# Mutations in a minibinder designed against RsmD

The target is 16S rRNA (guanine(966)-N(2))-methyltransferase RsmD from Bacillota.

Target sequence: MRVITGTARGRRLTTREGSETRPTPERVKEAIFSIIQFQVEGRRVLDAFAGSGQLGIEALSRGAAYADFLDSSKESVNVIQKNLEATGLAQRAAVHQTDALLFLQRKAIPYDLCFLDPPYRTGLLQQALPLCAAVMNPGGVIFCEHPDDETMPDCAGDFVKNRTYRYGKIMVTTFVHKDVSK

Starting binder sequence: GRRYLMTLEIYSEDIDEIGEDSIPEYIIENYIPEEELSERMKKQAYEIADTFNTDPEYKNLRVTVELEDN

Predicted complex (target, then binder):
């Protein structure tokens, strides 16, 4: 997989050990960034179940001001750090080996863009979403990647379901602040 | 005023070649007024279009960027 555009355009990203198991498909990444095509520059980003870091790294390459990358796996943290070094983006990033739910309960600095892509059918998405909503700026967007058999709630705190996009069996549901959604 | 329209079309991963009869599985559109599009954002939009329309790794993707009267 490659960085599509921005300062790291064309750089190849390393995937986790075992390679192709469960990175976000390129078509889904393109769809996510098309939804926010003109809304990335200057933003603070959370990649909460980061894996290889592809979503947060693309956001940084496109001009995001800062990105936090969370993963509980040491292998993933090592891959993310290697990818940040290879793309020259490490100075605007922090990588945390942590449980995302614990991290979000302690975080005080708000985000503008959040990517929630936990393992499917674990309940983690339903637990992370309200915690993520509590740390979002009102102008921000939360992206939830989930299978078609998991239903997203209508709201999470002050954030409300905005739109659901279907890419085969992969769904992307966006949440925006209730005052913006009108 | 004028606006930029950026359209992403996503075709089946199994497609060999996108032709006139091809039907995208997904279409995503974004608009921005011409005066709100920075030179950096404009460069990124055209880089995305160049990448998806010319690189074989993205054979199932097409991007257009159009400047439209509004």
């Amino acid at each position: 997989m490659r960085v599509i555009t921005g300062t790291a355009r064309g750089r190849r990203l390393t995937t986790r050990e075992g390679s192709e198991t469960r990175p976000t498909p390129e078509r889904v990444k393109e769809a996510i960034f098309s939804i926010i095509q003109f809304q990335v520059e200057g933003r603070r980003v959370l990649d909460a179940f980061a894996g290889s870091g592809q979503l947060g790294i693309e956001a940084l390459s496109r001009g995001a001001a800062y990105a936090d990358f969370l993963d509980s796996s040491k292998e993933s943290v090592n891959v993310i750090q290697k990818n940040l070094e290879a793309t020259g983006l490490a100075q605007r990033a922090a990588v945390h080996q942590t449980d995302a739910l614990l991290f979000l309960q302690r975080k005080a600095i708000p985000y503008d863009l959040c990517f929630l892509d936990p393992p499917y059918r674990t309940g983690l998405l339903q637990q992370a979403l309200p915690l993520c909503a509590a740390v979002m700026n009102p102008g921000g967007v939360i992206f939830c990647e989930h299978p078609d058999d998991e239903t997203m709630p209508d709201c999470a705190g002050d954030f409300v379901k905005n739109r659901t996009y279907r890419y085969g069996k992969i769904m992307v549901t966006t949440f925006v602040h209730k005052d913006v959604s009108k | 005023g004028r606006r930029y329209l950026m359209t992403l079309e996503i075709y089946s991963e199994d497609i060999d070649e996108i032709g006139e009869d091809s039907i995208p599985e997904y279409i995503i559109e974004n608009y921005i007024p011409e005066e709100e599009l920075s030179e950096r954002m404009k460069k990124q939009a055209y880089e995305i279009a160049d990448t998806f329309n010319t690189d074989p790794e993205y054979k199932n993707l097409r991007v257009t960027v159009e400047l439209e009267d509004n």

All structures and binding changes are computed predictions, not laboratory measurements.

## Round 1: E57D

E57D shortens a binder loop residue that has no consistent target contact. The sequence containing it is predicted to bind about as tightly as the starting design, which remains the baseline. D57 also makes no lasting contact, which probably explains the tolerance.

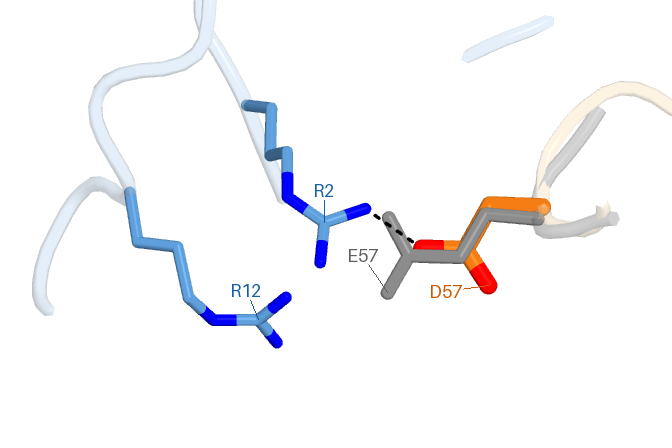
E57D, with the old side chain in gray, the new one in orange and target R2 and R12 in blue. Here and below, any dashes link polar atoms that lie close in one sampled model; the text counts only contacts that most of the models share.

## Round 2: Q44L

Binder Q44, in helix 1, lies against target T5 and R62 and hydrogen-bonds to the R62 backbone. Variant Q44L shows a loss in predicted affinity. The binder cannot be placed reliably, possibly because a leucine side chain cannot supply that bond.

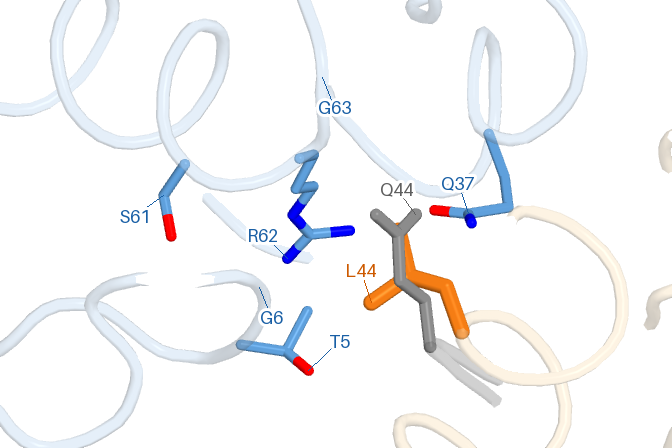
Q44L with target T5, G6, S61 and R62.

## Round 3: T51D

Binder T51, also in helix 1, only grazes target I4 and R9. T51D is predicted to make the design bind far worse. No dependable pose emerges to explain this, although a charge beside the nonpolar I4 may cost more than attraction to R9 repays.

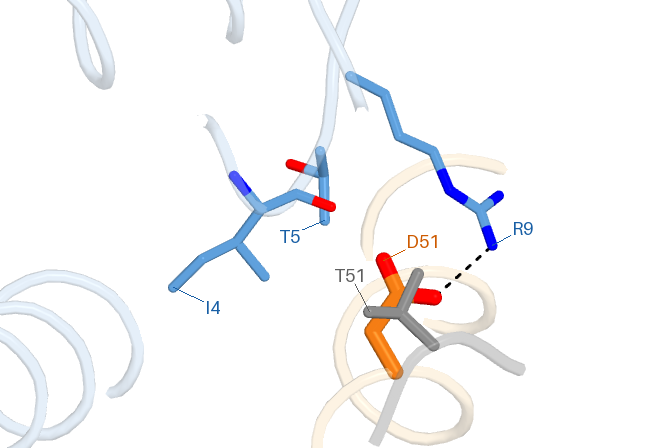
T51D with target I4, T5 and R9.

## Round 4: M6E

Binder M6, in strand 1, rests on target Q37 and F38. With M6E, the binder's predicted grip is far worse. Its placement becomes uncertain, plausibly because a carboxylate is costly to bury against the F38 ring.

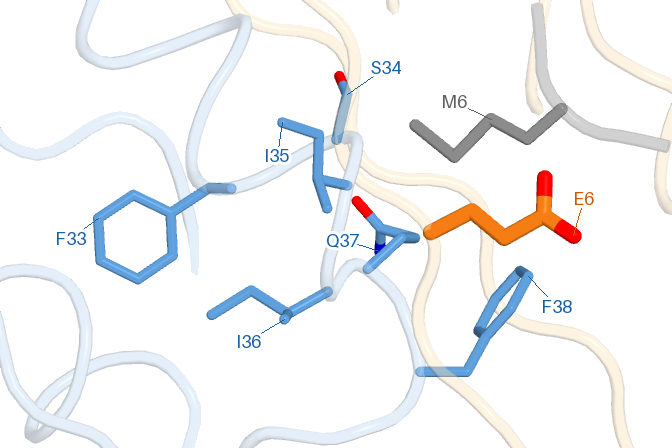
M6E laid onto the earlier design's pose, with target residues F33 through F38.

## Round 5: N30S

Binder N30, in strand 2, hydrogen-bonds to the target S34 backbone and touches target Q37 and F38. N30S greatly strengthens predicted binding and enters the baseline.

The pose shifts, and S30 hydrogen-bonds to the target I35 backbone while contacting target I35 and I36. Binder M6 trades target Q37 for I35, binder L8 trades target S34 for I32, and binder I10 gains target V28. This better hydrophobic match along strand 1 probably outweighs the loss of binder Y26's hydrogen bond to the target R166 backbone.

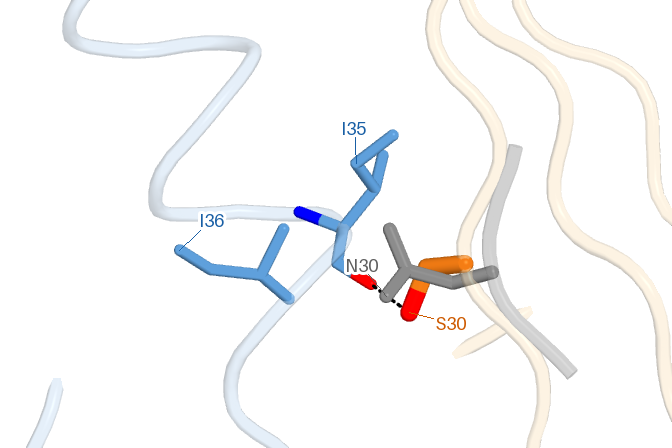
N30S with target I35 and I36, the old binder laid onto the new pose.

## Round 6: M41E

Binder M41, in helix 1, contacts target F38 and Q39. The sequence containing M41E is predicted to bind more tightly, making N30S/M41E the baseline.

The glutamate stays against target Q39 and hydrogen-bonds to the target V40 backbone. Binder I32 and the binder E36 backbone also engage Q39. These additions along the target loop seem to outweigh any repulsion from the target's own E41 nearby.

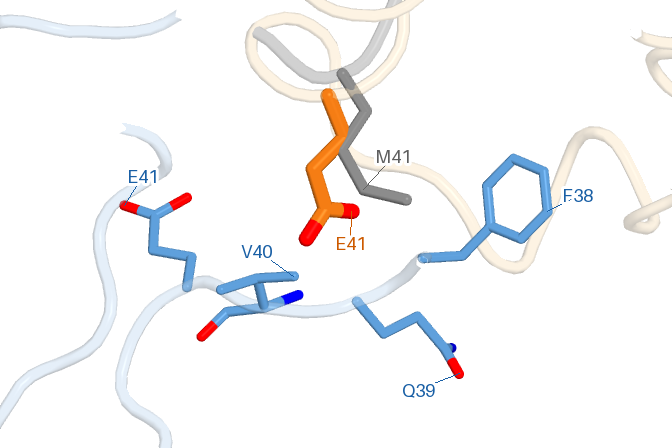
M41E with target F38, Q39, V40 and E41.

## Round 7: S30I

Binder S30 hydrogen-bonds to the target I35 backbone and sits against target I35, I36 and F38. Variant S30I shows a large loss in predicted affinity. The pose shifts, leaving I30 against target I32, while binder M6 loses target I35 and binder L8 loses target A31 and I32. Isoleucine branches close to the backbone, a shape that may not fit the baseline arrangement.

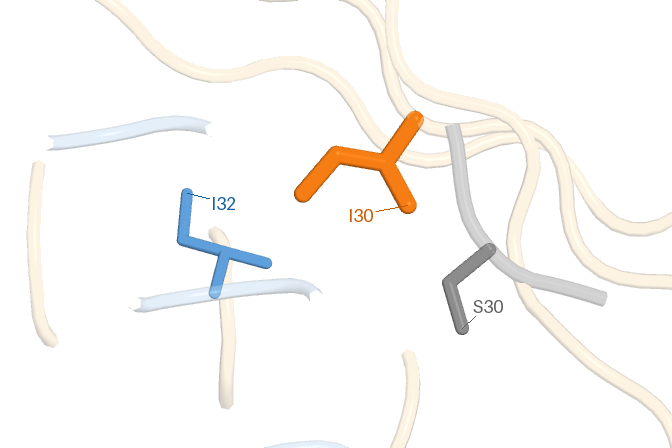
S30I with target I32, the old binder laid onto the new pose.

## Round 8: I28S

Binder I28, in strand 2, nestles against target I32 and Y165. I28S is predicted to make the design bind far worse. S28 only brushes target I35 and Y165, suggesting that serine is too small and polar to fill this hydrophobic site.

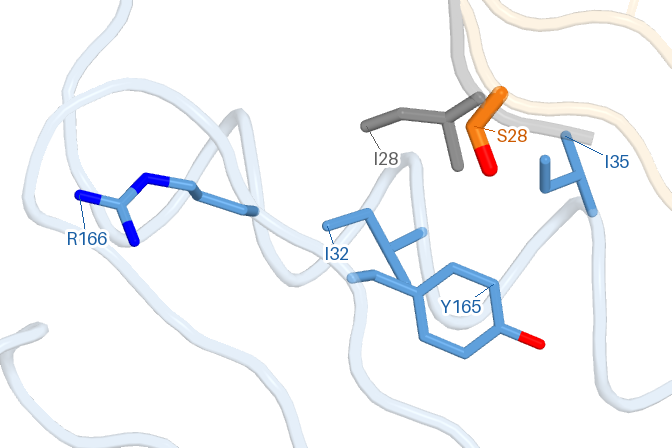
I28S with target I32, I35, Y165 and R166.

## Round 9: F52M

Binder F52, in helix 1, meets target I4, A31 and S34. With F52M, the binder is expected to grip the target less well. M52 keeps I4 and A31 but loses S34, so a flexible chain probably covers this surface less fully than a broad ring.

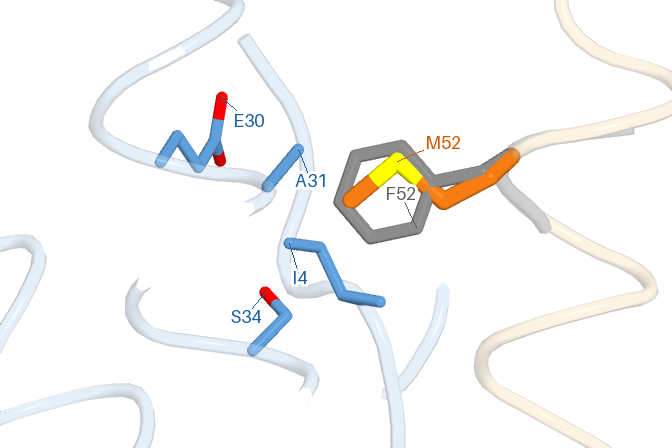
F52M with target I4, E30, A31 and S34.

## Round 10: Y26E

Binder Y26, in strand 2, lies on target Y167 and G168 and hydrogen-bonds to the G168 backbone. Y26E weakens predicted binding. E26 retains only the Y167 contact, likely because it lacks tyrosine's reach, aromatic surface and hydroxyl donor.

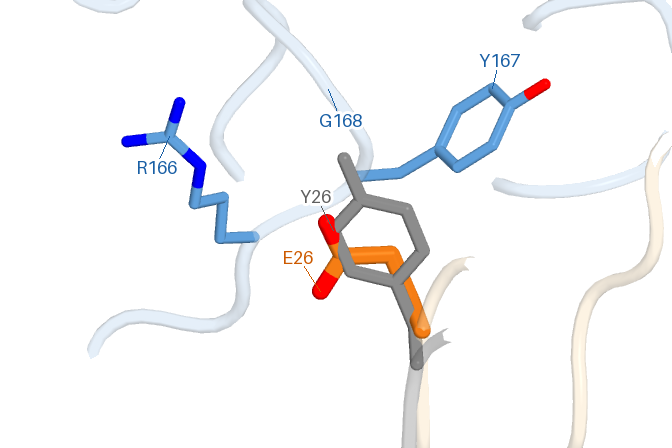
Y26E with target R166, Y167 and G168.

## Round 11: I10M

Binder I10, in strand 1, touches target V28 and Y167. The sequence containing I10M is predicted to bind more loosely. M10 keeps Y167 but loses V28. Both side chains are nonpolar, so the difference probably lies in isoleucine's compact, branched shape.

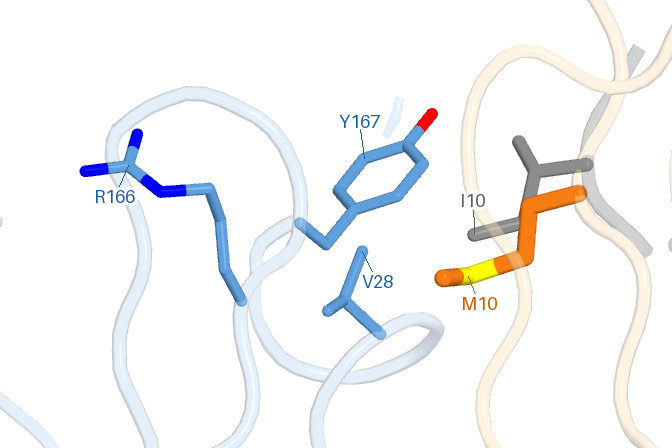
I10M with target V28, R166 and Y167.

## Round 12: E57W

In the current baseline, binder E57 forms a salt bridge with target R22, and it both touches target R27 and hydrogen-bonds to it through its own backbone. Variant E57W shows roughly unchanged predicted affinity and is not kept. W57 preserves the R27 interactions, and new packing against target P23 may offset the lost salt bridge.

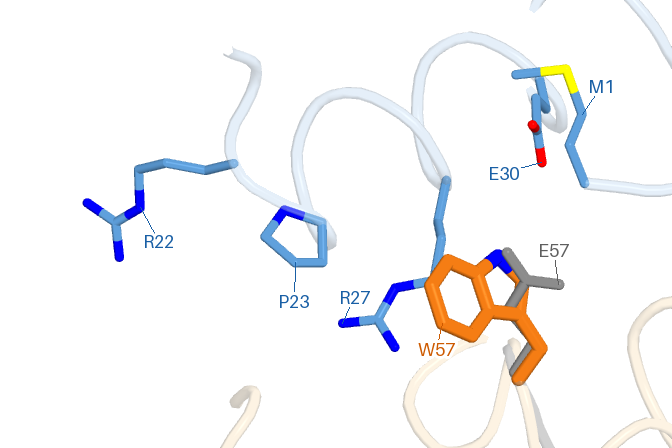
E57W with target R22, P23 and R27.

## Round 13: S30Y

S30Y replaces the binder serine that hydrogen-bonds to the target I35 backbone and contacts target I35, I36 and F38. The mutation makes little difference to predicted binding, so serine stays. Y30 touches the same residues without the hydrogen bond. Neither that bond nor small size therefore appears essential. What serine and tyrosine share, unlike asparagine and isoleucine, is contact with target I35 and I36.

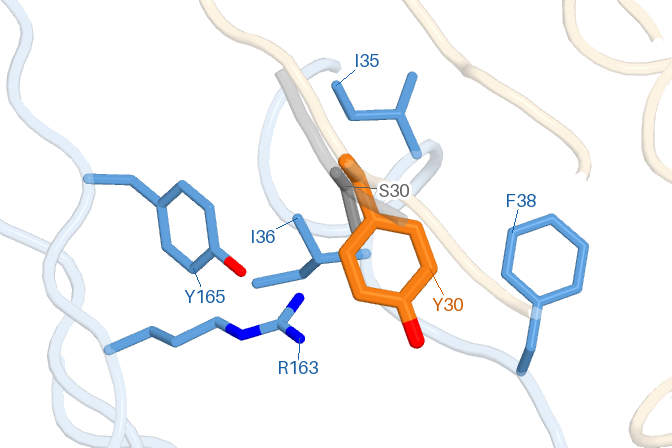
S30Y with target I35, I36, F38, R163 and Y165.

## Round 14: L8N

Binder L8, in strand 1, presses against target A31 and I32. With L8N, the modelled grip is far worse. N8 hydrogen-bonds to the A31 backbone, but this apparently cannot replace leucine's nonpolar packing against the target helix.

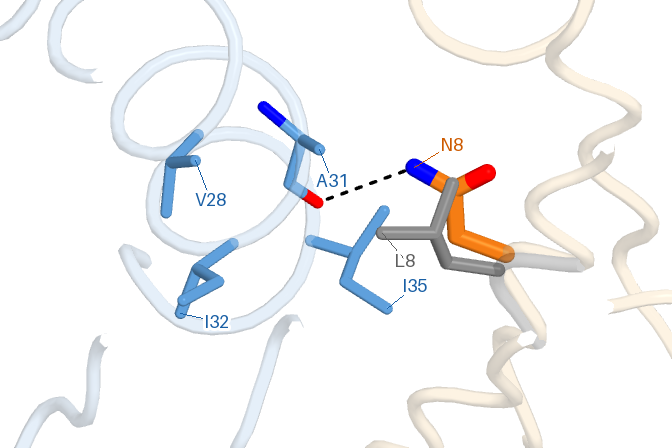
L8N with target V28, A31, I32 and I35.

## Round 15: E36K

Binder E36, in a loop, hydrogen-bonds through its backbone to target Q39. E36K leaves predicted binding essentially unchanged and is not carried forward. K36 rests against Q39 without that bond. Neither side chain forms a salt bridge with the target, which may be why reversing the charge matters little.

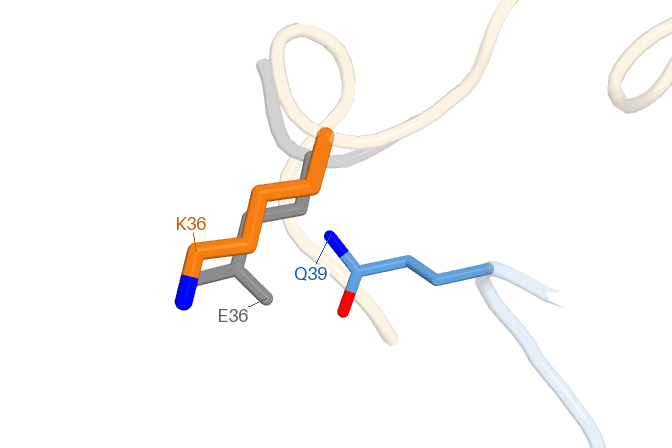
E36K with target Q39.

## Round 16: D50E

Binder D50, in helix 1, forms a salt bridge with target R9. The sequence containing D50E is predicted to bind with similar tightness, and the baseline stands. E50 keeps the bridge, presumably because the flexible arginine accommodates the longer acid.

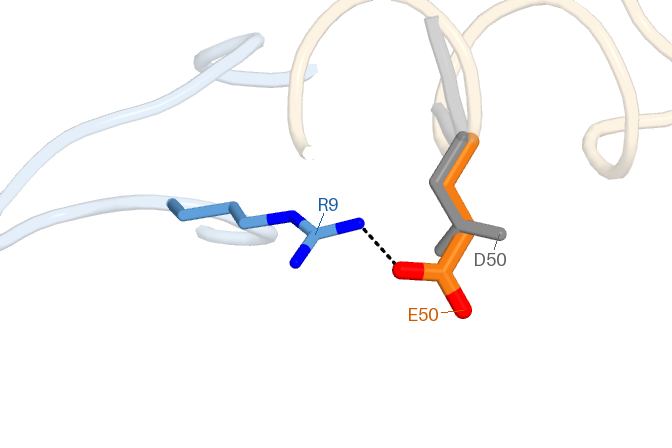
D50E with target R9.

## Final design: N30S/M41E

The best design carries N30S/M41E. It is predicted to bind far better than the starting design, and its interface is modelled with confidence.

Final binder sequence: GRRYLMTLEIYSEDIDEIGEDSIPEYIIESYIPEEELSEREKKQAYEIADTFNTDPEYKNLRVTVELEDN

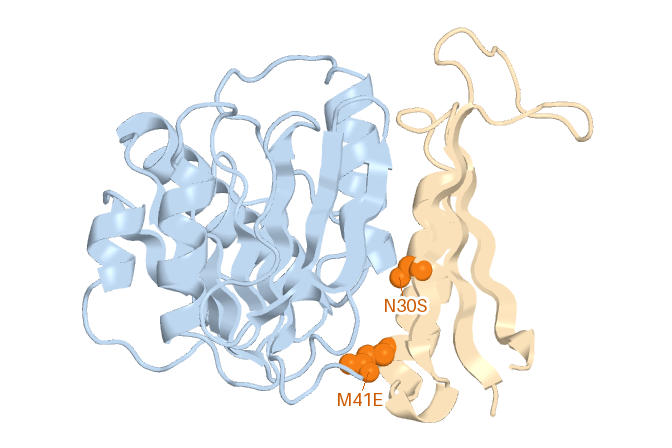
The final complex, with the target in pale blue, the binder in pale orange and the N30S/M41E side chains as orange spheres.

## What the predictions favor

The predictions favor nonpolar binder strands covering target V28, A31, I32, I35, F38, Y165 and Y167. Binder M6, L8 and I28 appear central, since the polar replacement tried at each brings a large predicted loss. Shape also seems to count: isoleucine is preferred to methionine at binder position 10, tyrosine to glutamate at 26, and phenylalanine to methionine at 52 in helix 1. Position 30 is best served by serine or tyrosine lying against target I35 and I36.

Around this core, the predictions favor polar side chains that reach the target backbone, with binder E41 bonding to target V40 and binder Q44 to target R62. Either acid at binder position 50 pairs with target R9, and binder loop positions 36 and 57 tolerate the changes tried. The predictions argue against polar replacements in the core, asparagine or isoleucine at binder position 30, leucine at 44 and aspartate at 51.